Mutating a nanobody against C-type lectin BML-1

The starting design is a 120-residue nanobody (VHH) modelled against a helix and neighboring loops of BML-1, a C-type lectin from Bungarus multicinctus. All structures and binding outcomes here are computed, not measured.

Target sequence: YTCPIDWLPKNGLCYKVFSKHKTWFDAEKYCRKFKPGCHLASLHSNADAVEFSEYISDYLTGRGHVWIGLRDTKKKYIWEWTDRSRTDFLPWRKNQPDHFNNNEFCVEIVNFTGYLQWNDDNCAALRPFLCQCKY

Starting nanobody: QVQLVESGGGMVQPGGSLRLSCAASGFTFSRSNFSWVRRAPGKGPEWVSSIGSDGGATLYADSVKGRFTISRDNAKNTLYLQMNSLKPEDTALYYCAKLGIRRRRIKKDWGQGTQVTVSS

Folding the sequences together gives this model.
Amino acid sequence: YTCPIDWLPKNGLCYKVFSKHKTWFDAEKYCRKFKPGCHLASLHSNADAVEFSEYISDYLTGRGHVWIGLRDTKKKYIWEWTDRSRTDFLPWRKNQPDHFNNNEFCVEIVNFTGYLQWNDDNCAALRPFLCQCKY
Amino acid sequence: QVQLVESGGGMVQPGGSLRLSCAASGFTFSRSNFSWVRRAPGKGPEWVSSIGSDGGATLYADSVKGRFTISRDNAKNTLYLQMNSLKPEDTALYYCAKLGIRRRRIKKDWGQGTQVTVSS
């Protein structure tokens, strides 16, 4: 398979970080518009966490947390990917997730962790985001 | 040019400890994430641990959690792996690695490795 120019090939998919700032929902909508099978990215292993951290850090130069496709839709600490893949890998930052002020239900990769670990955050926050697509 | 030089390997009995070091040069160490990867005889590379640029964010393979500790000293441009409660299955050539992007692809930079042998 072949990815578009500027998209990172991995795991049979193509990934791209976007420096535009969008809410979590608008970021997911943005990813979906590229073609059927596009979403905010899902991550499933330490290999994903490590490789995407380097890609994101290089592209964004350390600026901004990054939306990924994980959300607690029912507000019960049940985390679901928008691509409906299994939730099998959760490298939370220390003391996360915490649903701070009962309004943090979307998941971001945290810039000051070197983009290795995650936090739950308010879905209305404006962040860069990571898309995945099947080409 | 990226240079990574591992040291601190050796022979040790089961239950023993070793501390590996990785001296780095040719790039901005404090802004980089690092990994330890090992290659056992007759096997492909196995990721062991990673550490983020802030030094507080760490990841470990399940096989080493609770026994190995990754750390870094940004003043000395040095990455460490403290290995405790060593087992025969930890016998491998250990590499430190820096991932980067070149031409929109993941590029891995490695040292030559340092041998760890755990045997009676």

Numbering is sequential along each chain, with no antibody scheme, and residues belong to the binder unless labelled as the target's. CDR3 lies along the helix: L99 rests on target V50, E51 and E54, I101 meets target Y55 and D58, and I106 contacts target L8 and E51. K98 and R104 form salt bridges with target E54 and D6, respectively. In CDR1, N33 hydrogen-bonds to target S53 and the backbone of target G114. CDR2 covers the target's F112 to Q117 loop through D54, A57, T58 and L59, while framework W47 leans on target N46 and V50. Each mutant is made from the best design so far, the template.

1. Computationally, the binder carrying S53->T binds favorably compared with the starting design. This CDR2 serine only grazes target G114, whereas threonine sits against it. The added methyl probably fills a little space beside a target residue that has no side chain. T53 is carried forward.

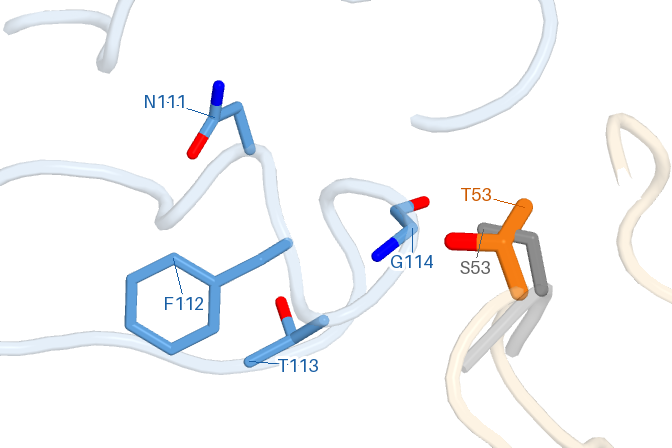
S53->T beside target F112, T113 and G114, with the old side chain gray, the new one orange and target residues blue. In every panel, a dashed line is a polar contact in that particular model; the text goes by what most predictions agree on, which may be fewer bonds.

2. Introducing I51->L + L59->M + I101->V greatly decreases predicted affinity. In the template, I51 brushes target L116, L59 rests on it, and I101 contacts target Y55 and D58. The mutant cannot be placed reliably. Packing may suffer at both the loop and the helix, but no single mutation can be blamed.

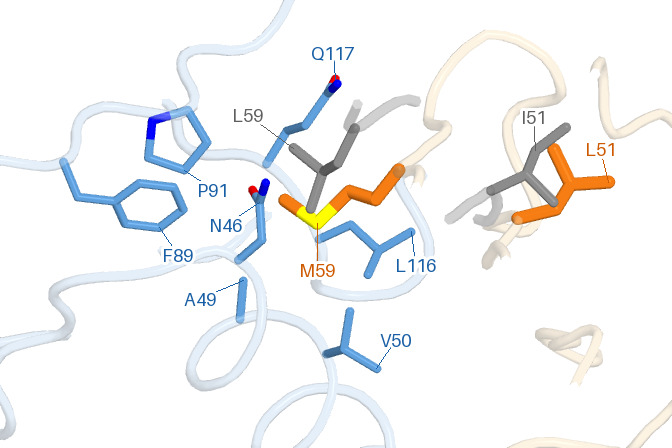
I51->L and L59->M near target V50, L116 and Q117.

3. Bearing S50->F + L99->Y + R104->V, the binder is predicted to bind far less strongly. S50 lightly touches target V50 and L116, L99 sits on the helix, and R104 lies against target D6. No dependable pose emerges afterwards. Two new aromatic rings may crowd the interface, though their effects cannot be separated from the valine's.

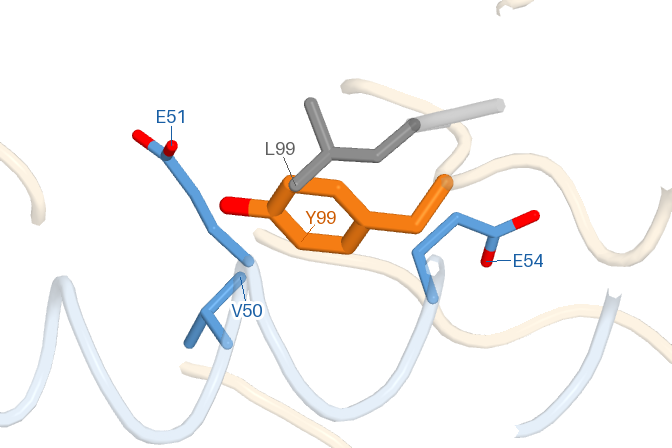
L99->Y laid onto the template's pose, with target V50, E51 and E54.

4. Compared with the template, the binder carrying R104->G shows a gain in predicted affinity. The arginine's contact with target D6 gives way to a faint touch on target L8, so the contacts do not explain the gain. Glycine might let CDR3 bend more comfortably. G104 joins the template.

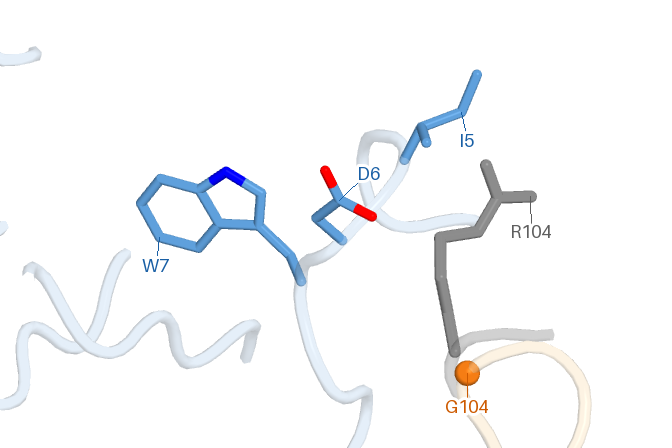
R104->G near target I5, D6 and W7.

5. Introducing G52->N sharply lowers predicted affinity. G52 in CDR2 just reaches target T113 and L116, and the asparagine mutant has no convincing placement. A side chain here may disturb either the shape of CDR2 or its close approach to the target loop.

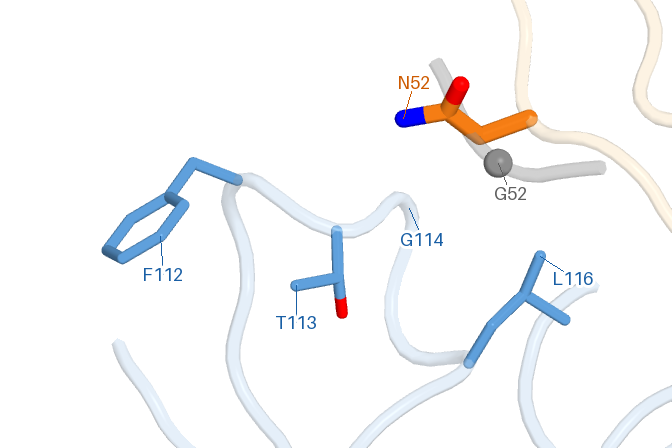
G52->N beside target F112, T113, G114 and L116.

6. Computationally, the G56->L mutant binds better than the template. Neither residue at this CDR2 position keeps a consistent contact with the target, so direct packing offers no explanation. An effect on loop conformation is possible. L56 is kept alongside T53 and G104.

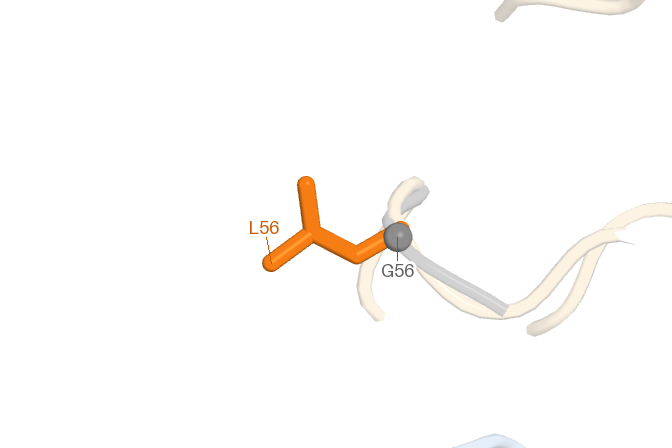
G56->L, with no target residue close enough to be drawn.

7. Introducing D54->N + A57->Q + L99->N causes a large drop in predicted affinity. Beforehand, D54 lies against target F112, A57 against target T113 and Q117, and L99 against target E54. The mutant's pose is too uncertain to read. Glutamine may be too bulky for the alanine's spot, and asparagine gives up leucine's nonpolar surface, but neither idea is tested alone.

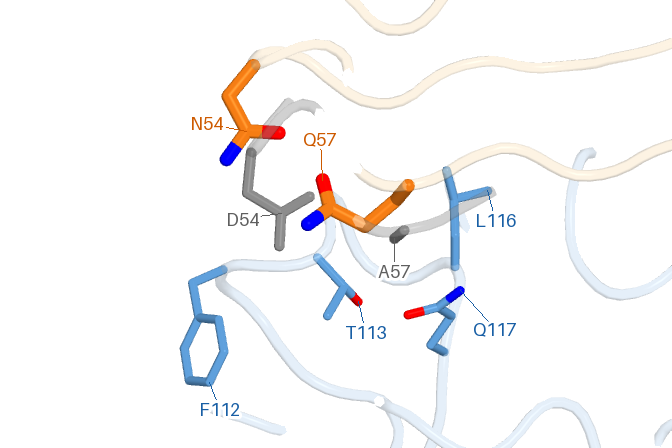
D54->N and A57->Q near target F112, T113 and Q117.

8. Bearing T53->N + A57->S + L99->I, the binder is expected to bind much more weakly. In this template, T53 hydrogen-bonds to the backbone of target G114, which N53 only skims. S57 keeps alanine's contact with target T113 but loses target Q117, and D54 comes off target F112. I99 reaches target V50 and E51 as well as E54, and K108 gains a salt bridge to target E51. Those additions apparently fail to offset a poorer fit at the target loop.

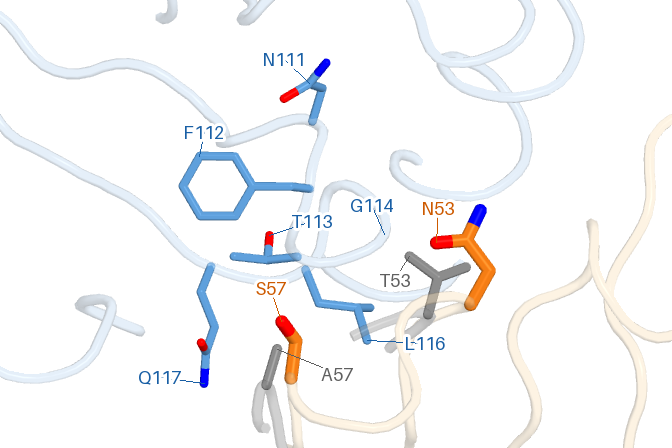
T53->N and A57->S beside target T113, G114 and Q117.

9. Against the template that now includes L56, the binder carrying G52->N again shows a large loss of predicted affinity. This time there is a pose to inspect. Where glycine made only glancing contact, asparagine presses on target T113 and hydrogen-bonds to the backbone of target F112. However, T53 loses its bond to target G114, and N33 loses its packing against target G114 and L116. The new hydrogen bond seems to come at its neighbors' expense.

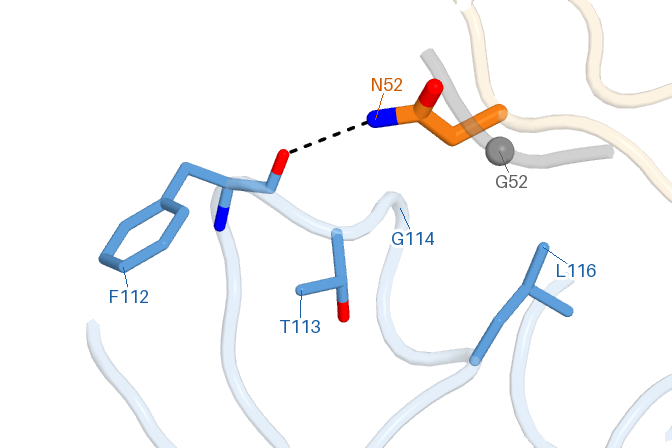
G52->N with target F112, T113, G114 and L116.

10. Introducing T53->S + A57->S + I101->F lowers predicted affinity. S57 keeps alanine's contacts and adds a hydrogen bond to target Q117. F101 stays on target Y55 and D58, trading target E54 for L8. Serine at binder position 53 loses both the packing and the hydrogen bond at target G114. Undoing the first mutation plausibly contributes, although the other two may matter as well.

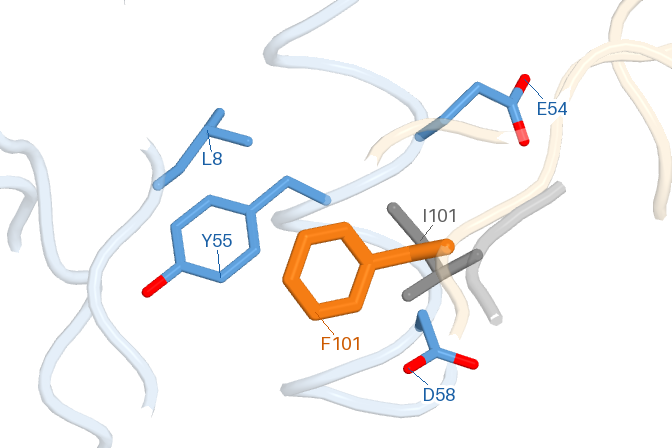
I101->F near target L8, E54, Y55 and D58.

11. Bearing I51->F, the binder is predicted to bind far less strongly. I51 has only marginal contact with target L116, and the mutant settles into no reliable pose. This position usually faces into the nanobody's own fold, so a rigid ring could distort the support beneath CDR2.

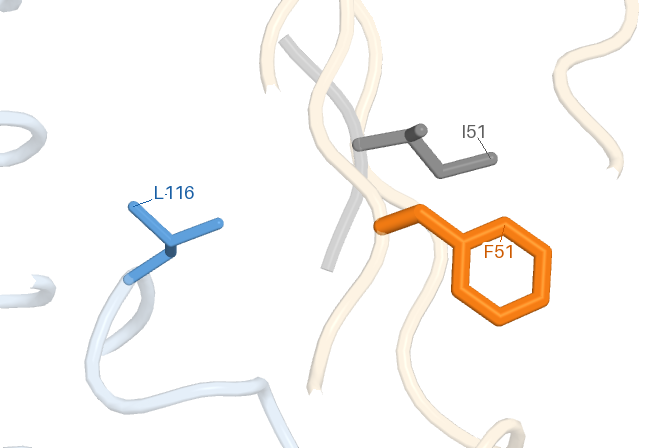
I51->F beside target L116.

12. Compared with the template, the binder carrying F34->M + G100->Y + I101->M gains predicted affinity. Position 34 has no persistent target contact before or after, and Y100, like the glycine, only grazes target E54. M101 holds target Y55 and D58 but releases target E54. Nearby, I106 picks up target E54 and L99 adds target E51, while T53 and D54 lose their hold on the target loop. CDR3 may be better seated on the helix, but the credit belongs to the set. All three mutations enter the template.

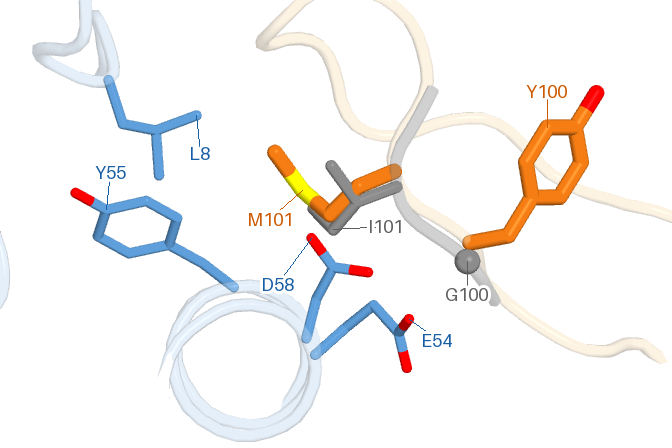
G100->Y and I101->M near target E54, Y55 and D58.

13. Introducing N33->S + A57->N + L99->K greatly decreases predicted affinity. This alters three anchors at once: N33's hydrogen bonds to target S53 and G114, A57's fit against target T113 and Q117, and L99's seat on the helix. No trustworthy pose remains. Lysine might look suited to target E51 and E54, but any attraction is insufficient in this combination.

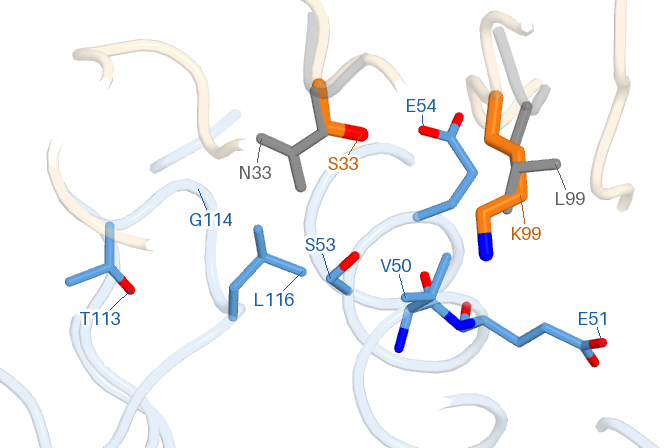
N33->S and L99->K laid onto the template's pose, with target E51, S53, E54 and G114.

14. Computationally, the S50->K mutant binds much worse than the template. Serine hardly reaches target V50, whereas lysine lies against target V50 and L116 and forms a salt bridge with target E54. Meanwhile, N33 loses its hydrogen bond to target S53, and L99 leaves target V50 and E51. The long side chain probably wedges into the interface, displacing contacts worth more than its own.

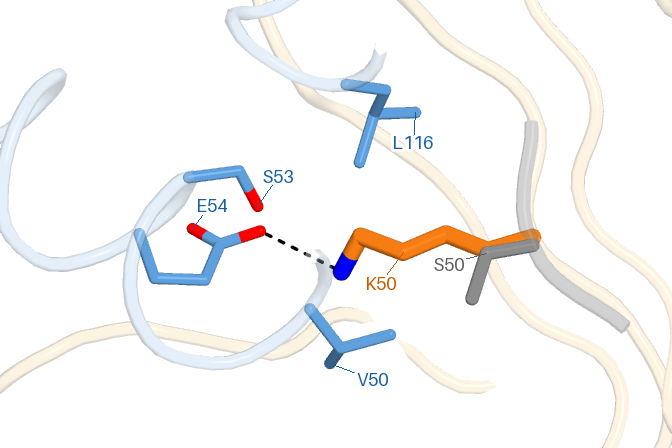
S50->K among target V50, S53, E54 and L116.

15. Introducing G52->Y steeply lowers predicted affinity. Glycine's light contact with target T113 and L116 gives way to a complex that cannot be modelled with confidence. Together with both asparagine mutants, this suggests that the position needs glycine's small size or backbone freedom.

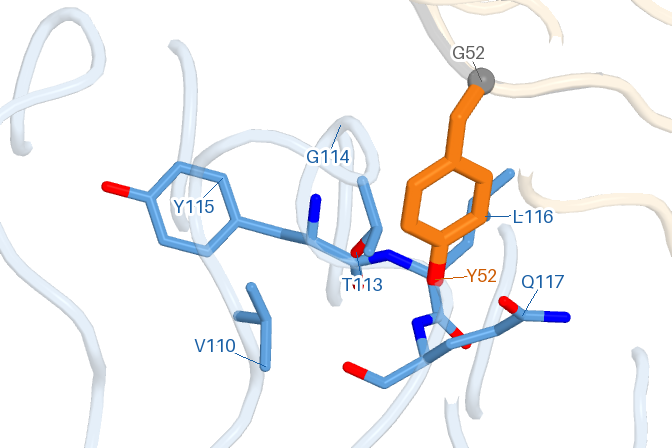
G52->Y laid onto the template's pose, with target T113, G114, Y115 and L116.

16. Computationally, the binder carrying L99->P binds unfavorably compared with the template. Leucine spans target V50, E51 and E54, while proline retains only the last. N33 also switches a hydrogen bond from target S53 to target E54. Proline's shorter reach and constrained backbone likely spoil the fit along the helix, and leucine stays.

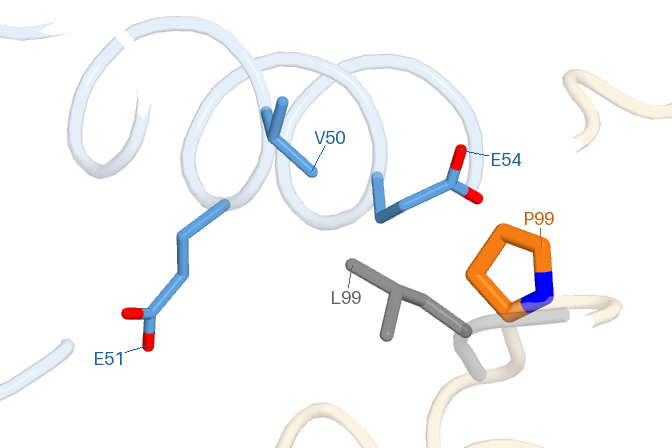
L99->P beside target V50, E51 and E54.

The best design overall is mutant 12, which carries F34->M + S53->T + G56->L + G100->Y + I101->M + R104->G relative to the start. It is predicted to bind far better than the starting design, and its interface is modelled with confidence.

Final nanobody: QVQLVESGGGMVQPGGSLRLSCAASGFTFSRSNMSWVRRAPGKGPEWVSSIGTDGLATLYADSVKGRFTISRDNAKNTLYLQMNSLKPEDTALYYCAKLYMRRGRIKKDWGQGTQVTVSS

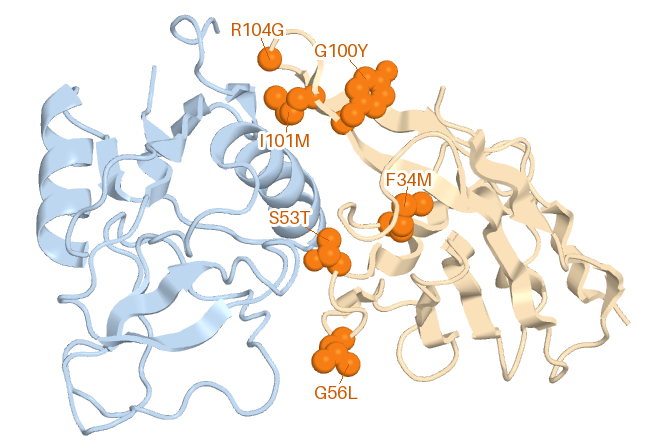
The whole final complex, with the target pale blue, the binder pale orange and side chains that differ from the start as orange spheres.

For this target, the predictions favor nonpolar CDR3 side chains along the helix, despite its acidity: L99 on target V50, E51 and E54, M101 on target Y55 and D58, and I106 on target E51 and E54. Acidic side chains have carbon stems that can support such packing. Aromatic W47 covers target N46 and V50, and polar N33 links target S53 and G114 through hydrogen bonds. At the target loop, small A57 fits against target T113 and Q117, and the backbone of T58 bonds to the latter.

The predictions also favor threonine over serine at binder position 53, leucine at 56 and glycine at 104, although none is a firm contact in the final complex. They disfavor long or bulky residues at 50, a ring at 51, replacing G52, and proline at 99. Every other replacement of L99 also fares badly, though always alongside further mutations. Above all, they argue against adding a hydrogen bond or salt bridge that costs N33 or L99 its existing contacts.